# Design review: nanobody variants against a Bacillaceae IDEAL domain-containing protein

Target, an IDEAL domain-containing protein from Bacillaceae (possibly a single domain of it): MDVNGKIIQGEFDRINDEFVLNQVKHFTTQSTLNKDQMDSIYDYLMNHKDEEDGQILTLNEQMLVRLSQEESSQFIEDLNQIRDLYE

Starting nanobody, numbered sequentially along the chain: EVQLVESGGGLVQPGGSLRLSCAASGFTFEPMIDYWVRQAPGKGLEWVSEIKDDGSNPKYPQSVRGRFTISRDNAKNTLYLQMNSLRPEDTAVYYCAKDEVLSVGSITIRSPTVRGQGTLVTVSS

The predicted pose of the binder on its target:
């Protein structure tokens, strides 16, 4: 099942109950996230949503992606929709 | 909510020593990197030292290496900076700080989180 959010894109694998993250902003990646991992990312971003300087992500230990505060809020919205897909 | 309070600053002669403390209170949700920065009069912030919250992997810039030592007392939730062989150019307001880090699979997220109000160190004859 394809998921196209404001900040992220990916596929939900219903067989394995996992989300395959394929893109953050304009950066291509591939990260597979189970429910616990997804909830951890969501909770972290929610706890830091008011940080004016945003966050810095490192994808696959190599790619740095800066998220502004607004982009972090959009990321949270995207994750909230995906979290409902897990069993 | 985490709060940081620095102490131990003061006036000291060149060649002297001071030990700064940073007491942390409140809860943290994730592993942290603890660090000290300083701001000399009319200057920007300068990174002085950092350490993982388990007390491992202390790091220093060349300007303080061999003179400053960062450490933690995890039972007291307190960060320390031992400053030896102090010089007039070490005069600054010293701040402790913590960044929260999440690592999940191949993704790492780091946020600037909290900094104390600072403690003044003056190195003068």
């Amino acid at each position: 099942m394809d998921v196209n959010g404001k900040i992220i894109q990916g596929e939900f694998d219903r067989i394995n109950d996992e989300f395959v993250l394929n893109q953050v902003k304009h950066f291509t990646t591939q990260s597979t996230l189970n429910k616990d991992q997804m909830d951890s990312i969501y909770d972290y971003l929610m706890n830091h949503k008011d940080e004016e300087d945003g966050q810095i992500l490192t994808l696959n230990e190599q790619m740095l992606v800066r998220l502004s505060q607004e982009e972090s809020s959009q990321f949270i919205e995207d994750l909230n929709q995906i979290r409902d897909l897990y069993e | 909510e985490v709060q940081l309070v620095e102490s131990g600053g003061g006036l000291v002669q060149p060649g002297g020593s001071l030990r700064l403390s940073c007491a942390a209170s409140g809860f943290t949700f994730e592993p942290m990197i603890d660090y000290w920065v300083r701001q000399a009069p009319g200057k920007g912030l300068e990174w002085v030292s950092e350490i993982k919250d388990d007390g491992s992997n202390p790091k220093y810039p060349q300007s303080v290496r061999g003179r400053f030592t960062i450490s933690r007392d995890n039972a007291k939730n307190t960060l320390y900076l031992q400053m030896n062989s102090l010089r007039p150019e070490d005069t600054a307001v010293y701040y402790c700080a913590k960044d929260e880090v999440l690592s999940v699979g191949s993704i790492t997220i780091r946020s600037p989180t909290v900094r104390g109000q600072g403690t003044l160190v003056t190195v003068s004859s």

The binding verdicts here come from computed assessments of predicted structures, so neither structures nor outcomes are measured.

## Round 1: E30V and R110N

The predicted annotation for E30V with R110N is affinity-neutral, and the starting design remains the best design so far. Binder position 30, in CDR1, makes no consistent target contact as either glutamate or valine. In CDR3, Asn110 keeps the hydrogen bond that Arg110 makes with target Ile56. That bond joins the two backbones, which may explain why the side chain can change. Elsewhere, binder Trp47 comes to rest against Ile56, while binder Ser111 loses its side-chain hydrogen bond to target Tyr44.

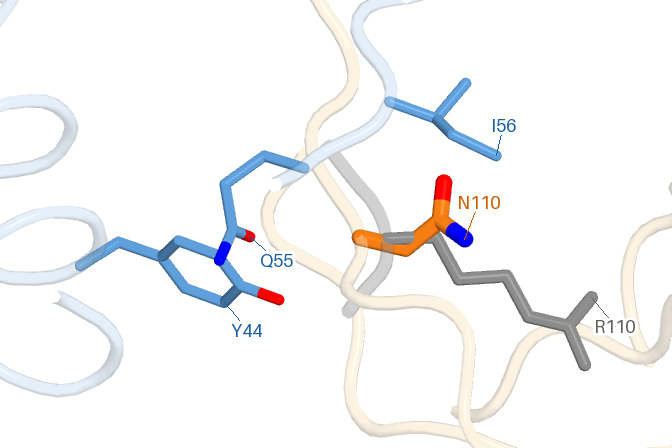
R110N near target Tyr44, Gln55 and Ile56, with the old side chain in gray, the new one in orange and target residues in blue. These views use one predicted model apiece and draw its polar contacts as dashes; the text follows the consensus of the predictions, so the two can differ.

## Round 2: T108L and S111M

Under T108L and S111M, predicted affinity for the target goes down. Beforehand, binder Thr108 pairs its backbone with target Thr58, and binder Ser111 hydrogen-bonds to Tyr44 and lies against His48 on a target helix. The variant cannot be placed reliably, so its contacts are unknown. Methionine is longer than serine and lacks its hydroxyl, a plausible cost, though T108L may share the blame.

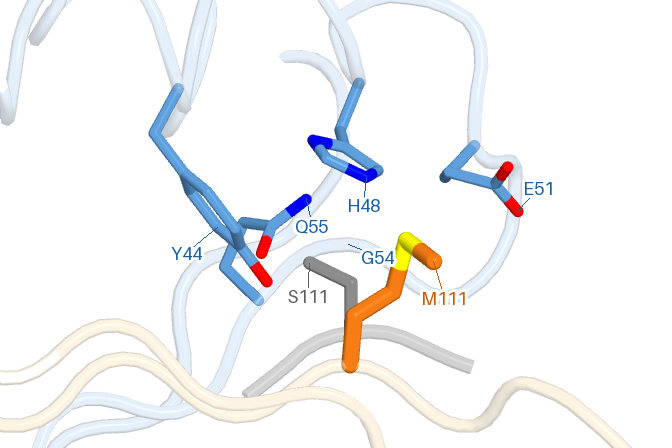
S111M with target Tyr44, His48, Glu51, Gly54 and Gln55.

## Round 3: I107R and I109L

Owing to I107R and I109L, the modelled complex weakens. Binder Ile107 originally rests on target Ser31 and Leu33, while binder Ile109 sits among target Ile41, Tyr44 and Leu57. No dependable arrangement emerges for the variant. Arginine brings charge to a partly nonpolar patch, and leucine moves the branch point of a side chain lodged between helix and strand. Either could spoil the fit.

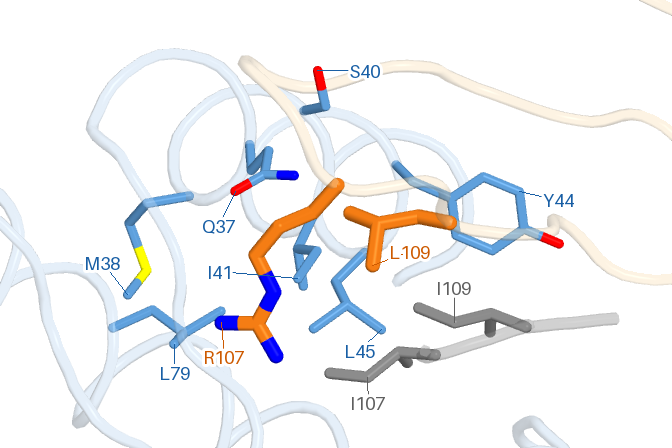
I109L and I107R superimposed on the earlier design's pose, with target residues including Ile41, Tyr44 and Leu45.

## Round 4: S111N

S111N is annotated as affinity-reducing in the prediction. Binder Ser111 engages target Tyr44 and His48, but with asparagine the binding mode becomes uncertain. Because this replacement comes alone, it suggests that polarity is not enough here: an amide can form hydrogen bonds, but its size and geometry differ from those of a hydroxyl.

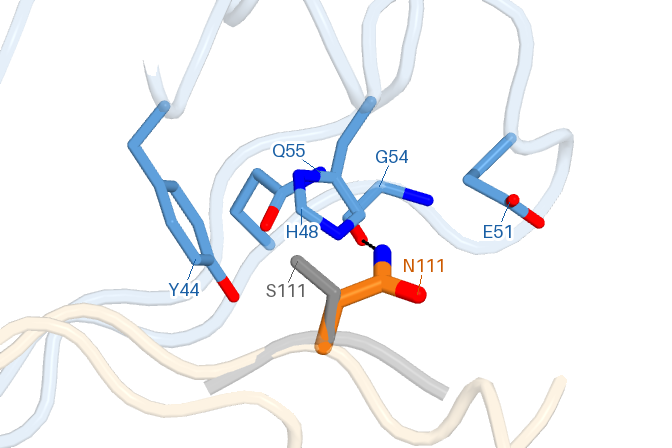
S111N beside target Tyr44, His48, Glu51, Gly54 and Gln55.

## Round 5: R110H and S111I

Under R110H and S111I, computed affinity falls. The model is too uncertain to show whether the backbone bond from binder position 110 to target Ile56 survives, or the contacts from position 111 to target Tyr44 and His48. Isoleucine adds bulk and removes the hydroxyl that bonds to Tyr44, making it a reasonable suspect, but the histidine's effect cannot be separated out.

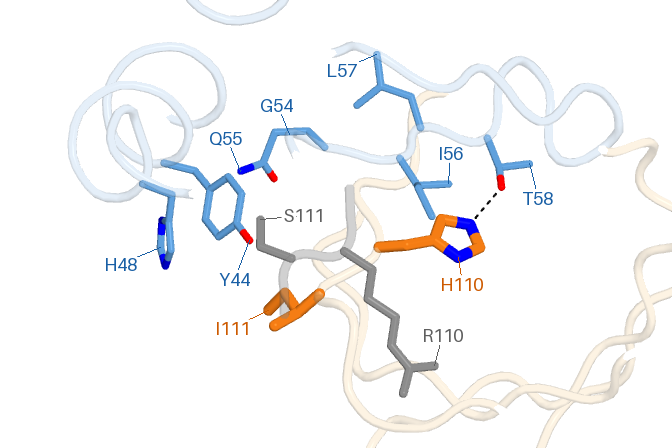
R110H and S111I with target Tyr44, His48 and the stretch from Gly54 to Thr58.

## Round 6: S111T

Owing to S111T, the predicted complex strengthens, and this variant becomes the best design so far. Like serine, binder Thr111 bonds through its side chain to target Tyr44 and touches His48. It adds a hydrogen bond to target Gln55 and packing against Glu51 and Gln55. Its backbone bond to Tyr44 drops out, as does the contact between binder Leu102 and target Ser40. Threonine probably suits the site because it keeps the hydroxyl while a methyl group fills a little more space.

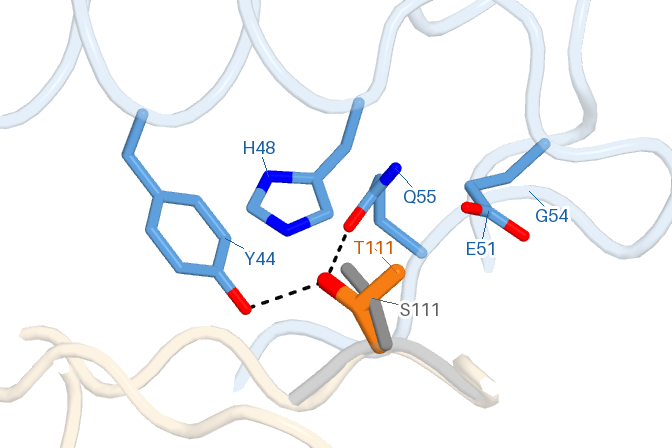
S111T among target Tyr44, His48, Glu51, Gly54 and Gln55.

## Round 7: T111R

The predicted annotation for T111R is strongly affinity-reducing, so threonine stays. Binder Thr111 fits among target Tyr44, His48, Glu51 and Gln55, whereas the arginine variant finds no convincing position on the target. Pairing a positive charge with Glu51 might look attractive, but arginine is probably too long for this space.

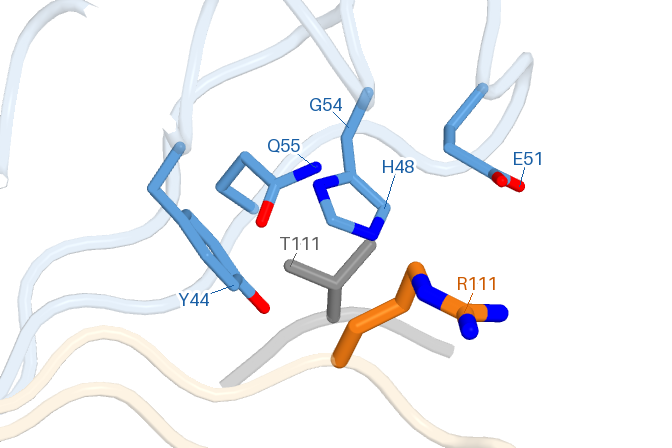
T111R with target Tyr44, His48, Glu51, Gly54 and Gln55.

## Round 8: S106G and R110Y

Under S106G and R110Y, expected affinity goes down. Binder Gly106 retains the backbone pairing with target Asn60 but gives up serine's side-chain bonds to Ser31 and Asn60, along with its packing on Asn60. Binder Tyr110 keeps the backbone bond to target Ile56 and now leans on that residue too. Binder Gly105 gains a backbone bond to target Ser31, and binder Glu30 loses contact with target Tyr44. The missing hydroxyl and extra flexibility at 106 may outweigh the gains, although neither replacement is tested alone.

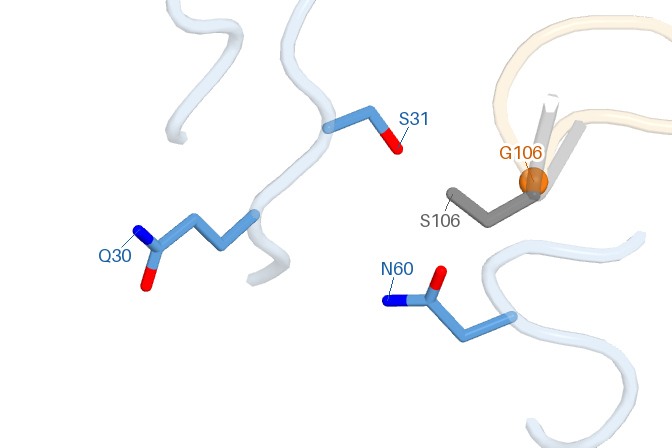
S106G near target Gln30, Ser31 and Asn60.

## Round 9: P112S and T113V

With P112S and T113V, the modelled complex strengthens, and both are carried forward. Their direct contacts are slight. Binder Pro112 grazes target Glu51 and Gly54, and serine grazes only Glu51. Binder Val113 brushes target His48 and Glu51, where threonine has no lasting contact. Nearby, the backbones of binder Ile109 and Thr111 gain hydrogen bonds to target Tyr44. The pair may therefore act indirectly, by changing how CDR3 settles against the helix.

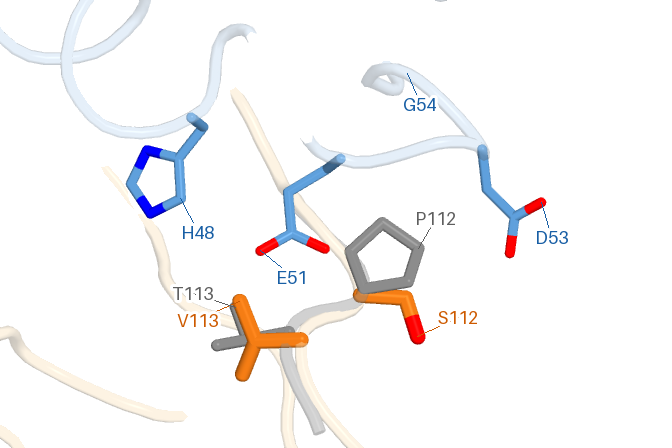
P112S and T113V with target His48, Glu51, Asp53 and Gly54.

## Round 10: L102F

The computed annotation for L102F is affinity-reducing. Binder Leu102 lies against Ile41 and Tyr44 of the target helix, while phenylalanine touches Ser40 and Tyr44 and leaves Ile41. Binder Glu100 trades its backbone bond to Tyr44 for a side-chain bond and packing, and stops packing against target His48. Binder Ile109 also loses its backbone bond to Tyr44. The larger, flat ring seems to fit the helix less well and to displace its neighbours.

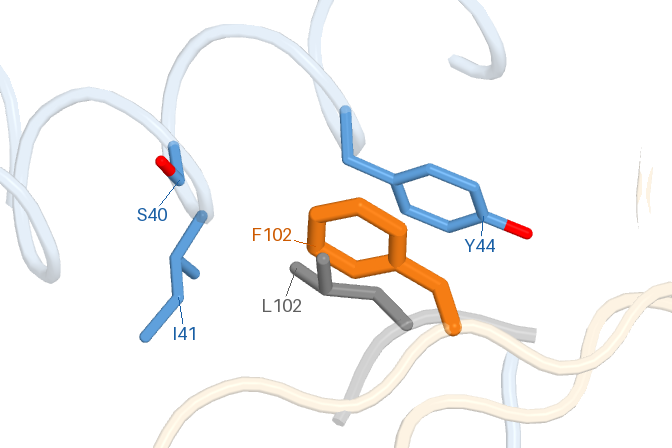
L102F beside target Ser40, Ile41 and Tyr44.

## Round 11: G105I and R110G

Under G105I and R110G, predicted affinity drops sharply. Binder Gly105 only skims target Gln37, and binder Arg110 holds target Ile56 through the backbone. Those contacts do not explain so large a loss, and the variant yields no trustworthy structure of the complex. Loop shape is a possible cause: glycine at 105 may permit a turn that isoleucine resists, while glycine at 110 may loosen the paired strand.

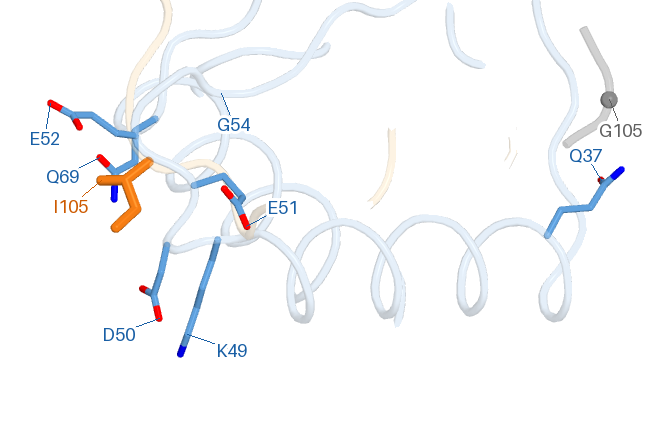
G105I superimposed on the earlier design's pose, with Gln37 among the target residues drawn.

## Round 12: T111L

Owing to T111L, the computed complex weakens greatly. Binder Thr111 bonds to target Tyr44 through both backbone and side chain, and nestles against His48 and Glu51. With leucine, the nanobody's placement is unresolved. Leucine is larger and has no hydroxyl, so the result fits a site that wants both small size and a hydrogen-bonding group.

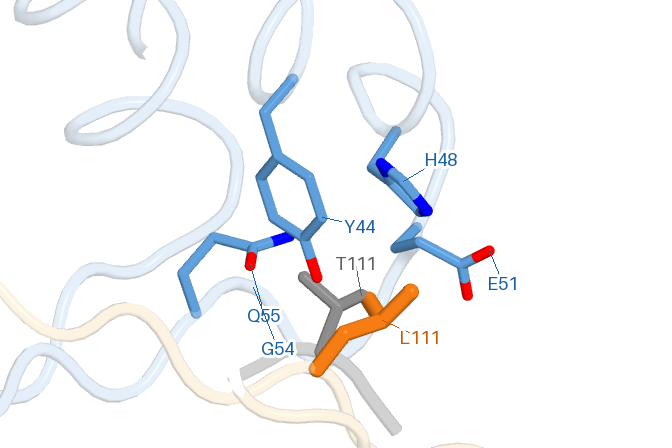
T111L near target Tyr44, His48, Glu51, Gly54 and Gln55.

## Round 13: E100A and S106T

The predicted annotation for E100A with S106T is affinity-enhancing, and both join the best design so far. Binder Ala100 loses glutamate's hydrogen bond to target His48 but still touches it, keeps the backbone bond to Tyr44 and adds packing on that tyrosine. Binder Glu30 now bonds to and rests against His48. Binder Thr106 preserves serine's hydrogen bonds to target Ser31 and Asn60 and adds a backbone pairing with Glu61, though the packing on Asn60 goes. Alanine may make room for Glu30, and branched threonine may steady an extended backbone, but the credit belongs to the pair.

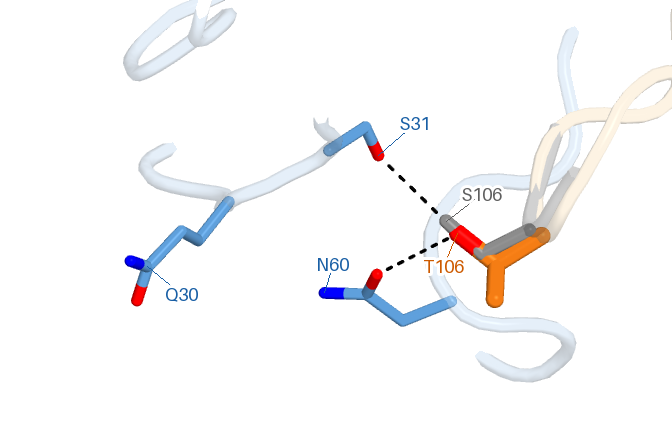
S106T with target Gln30, Ser31 and Asn60.

## Round 14: K52N and S112P

Under K52N and S112P, modelled affinity holds about steady, and neither is kept. Binder position 52, in CDR2, has no persistent target contact either way. The restored Pro112 rests on target Asp53, in place of serine's faint contact with Glu51. Backbone bonds disappear between binder Thr106 and target Glu61, and from binder Ile109 and Thr111 to target Tyr44. The unchanged outcome suggests that neither Ser112 nor these bonds are essential, and cautions against using them alone to explain rounds 9 and 13.

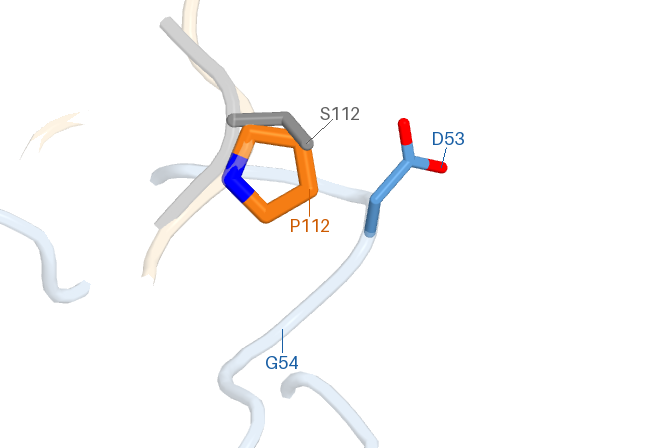
S112P beside target Asp53 and Gly54.

## Round 15: V104F and S112H

Owing to V104F and S112H, the predicted complex becomes much weaker. Binder Val104 sits against Gln37 and Ile41 on the target helix, while binder Ser112 hardly reaches target Glu51. The variant's orientation is too doubtful to read new contacts from it. Crowding by phenylalanine at a site that suits valine is plausible, but the histidine could contribute as well.

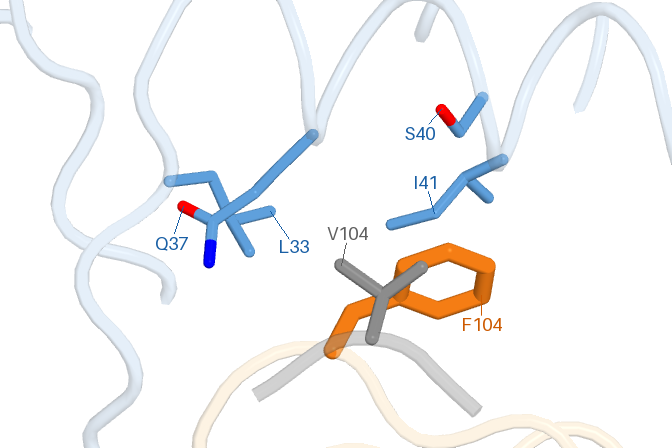
V104F with target Leu33, Gln37, Ser40 and Ile41.

## Round 16: E30Q and V113H

E30Q with V113H is predicted to be affinity-reducing. Binder Gln30 still hydrogen-bonds to target His48 but no longer packs against it, and binder His113 loses valine's light touch on the same residue. Both replacements thus thin the contact around His48. Removing glutamate's charge could also matter if the target histidine is protonated, though the two effects are not separated.

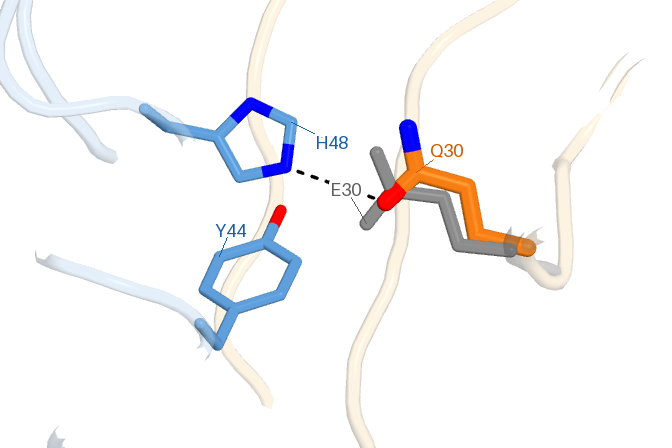
E30Q near target Tyr44 and His48.

## Round 17: T111R

Under T111R, now made in the design from round 13, expected affinity again goes down steeply. Binder Thr111 bonds to target Tyr44 and fits against His48, Glu51 and Gln55, and arginine leaves no well-defined binding mode. The agreement with round 7 points to a local mismatch that the intervening replacements do not relieve.

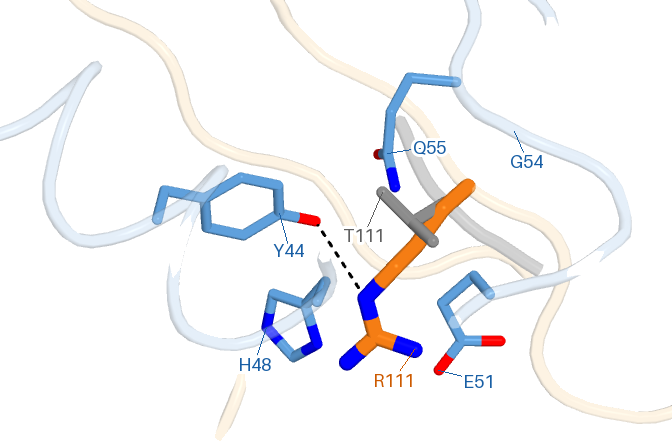
T111R among target Tyr44, His48, Glu51, Gly54 and Gln55.

## Round 18: L102E

Owing to L102E, the modelled complex weakens, so leucine stays. Binder Leu102 covers target Ser40, Ile41 and Tyr44, whereas glutamate reaches only Tyr44. The backbone bond from binder Ile109 to Tyr44 is also lost. A carboxylate probably suits this largely nonpolar surface poorly. As with phenylalanine, contact with Ile41 disappears, which hints that reaching it is part of leucine's value.

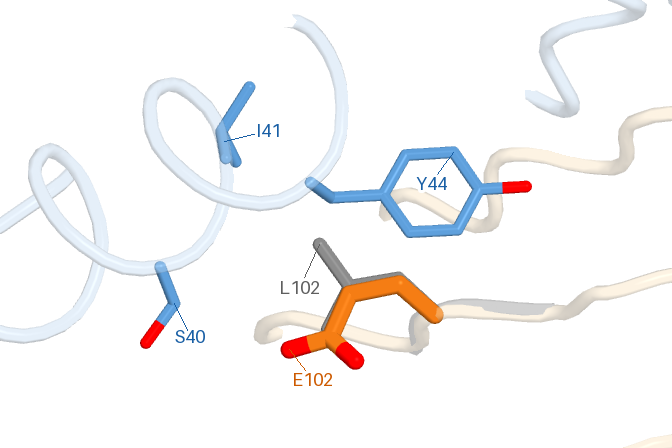
L102E with target Ser40, Ile41 and Tyr44.

## The final design and what the target wants

The best design overall comes from round 13 and carries E100A, S106T, S111T, P112S and T113V. It is predicted to bind far better than the start, and its interface is modelled with confidence.

Final sequence: EVQLVESGGGLVQPGGSLRLSCAASGFTFEPMIDYWVRQAPGKGLEWVSEIKDDGSNPKYPQSVRGRFTISRDNAKNTLYLQMNSLRPEDTAVYYCAKDAVLSVGTITIRTSVVRGQGTLVTVSS

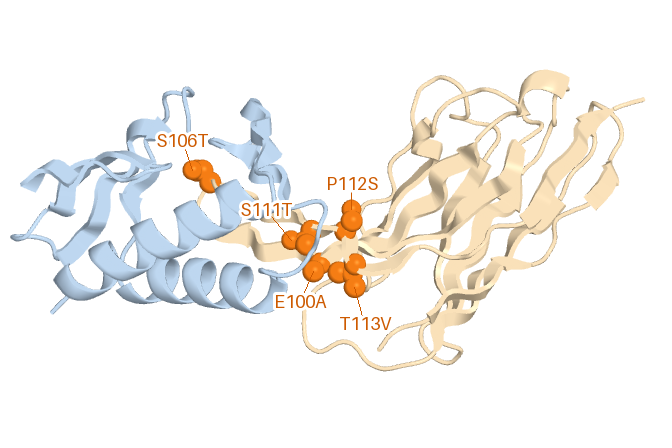
The whole final complex, with the target in pale blue, the binder in pale orange and side chains that differ from the start as orange spheres.

The predictions favor a CDR3 that pairs its backbone with a target strand while laying side chains against the neighbouring helix. Binder Arg110 pairs with target Ile56, Thr108 with Thr58, and Thr106 with Asn60 and Glu61 just beyond the strand. Aliphatic side chains supply much of the packing: binder Leu102 on target Ser40, Ile41 and Tyr44; Val104 on Gln37 and Ile41; Ile107 on Ser31, Leu33 and Leu59; and Ile109 on Tyr44, Leu45, Gln55 and Leu57.

The clearest predicted preferences are a small hydroxyl side chain at binder position 111, with threonine ahead of serine, and leucine at 102. With less certainty, since they come from paired replacements, the results favor threonine at 106, alanine at 100, glycine at 105, and glutamate at 30 and valine at 113 near target His48. Binder position 112 appears to accept serine or proline.

The predictions argue against asparagine, leucine and arginine at 111, and against phenylalanine or glutamate at 102. Added bulk at 104 or 105, charge at 107, and glycine at 106 or 110 also warrant caution, though each appears only alongside another replacement.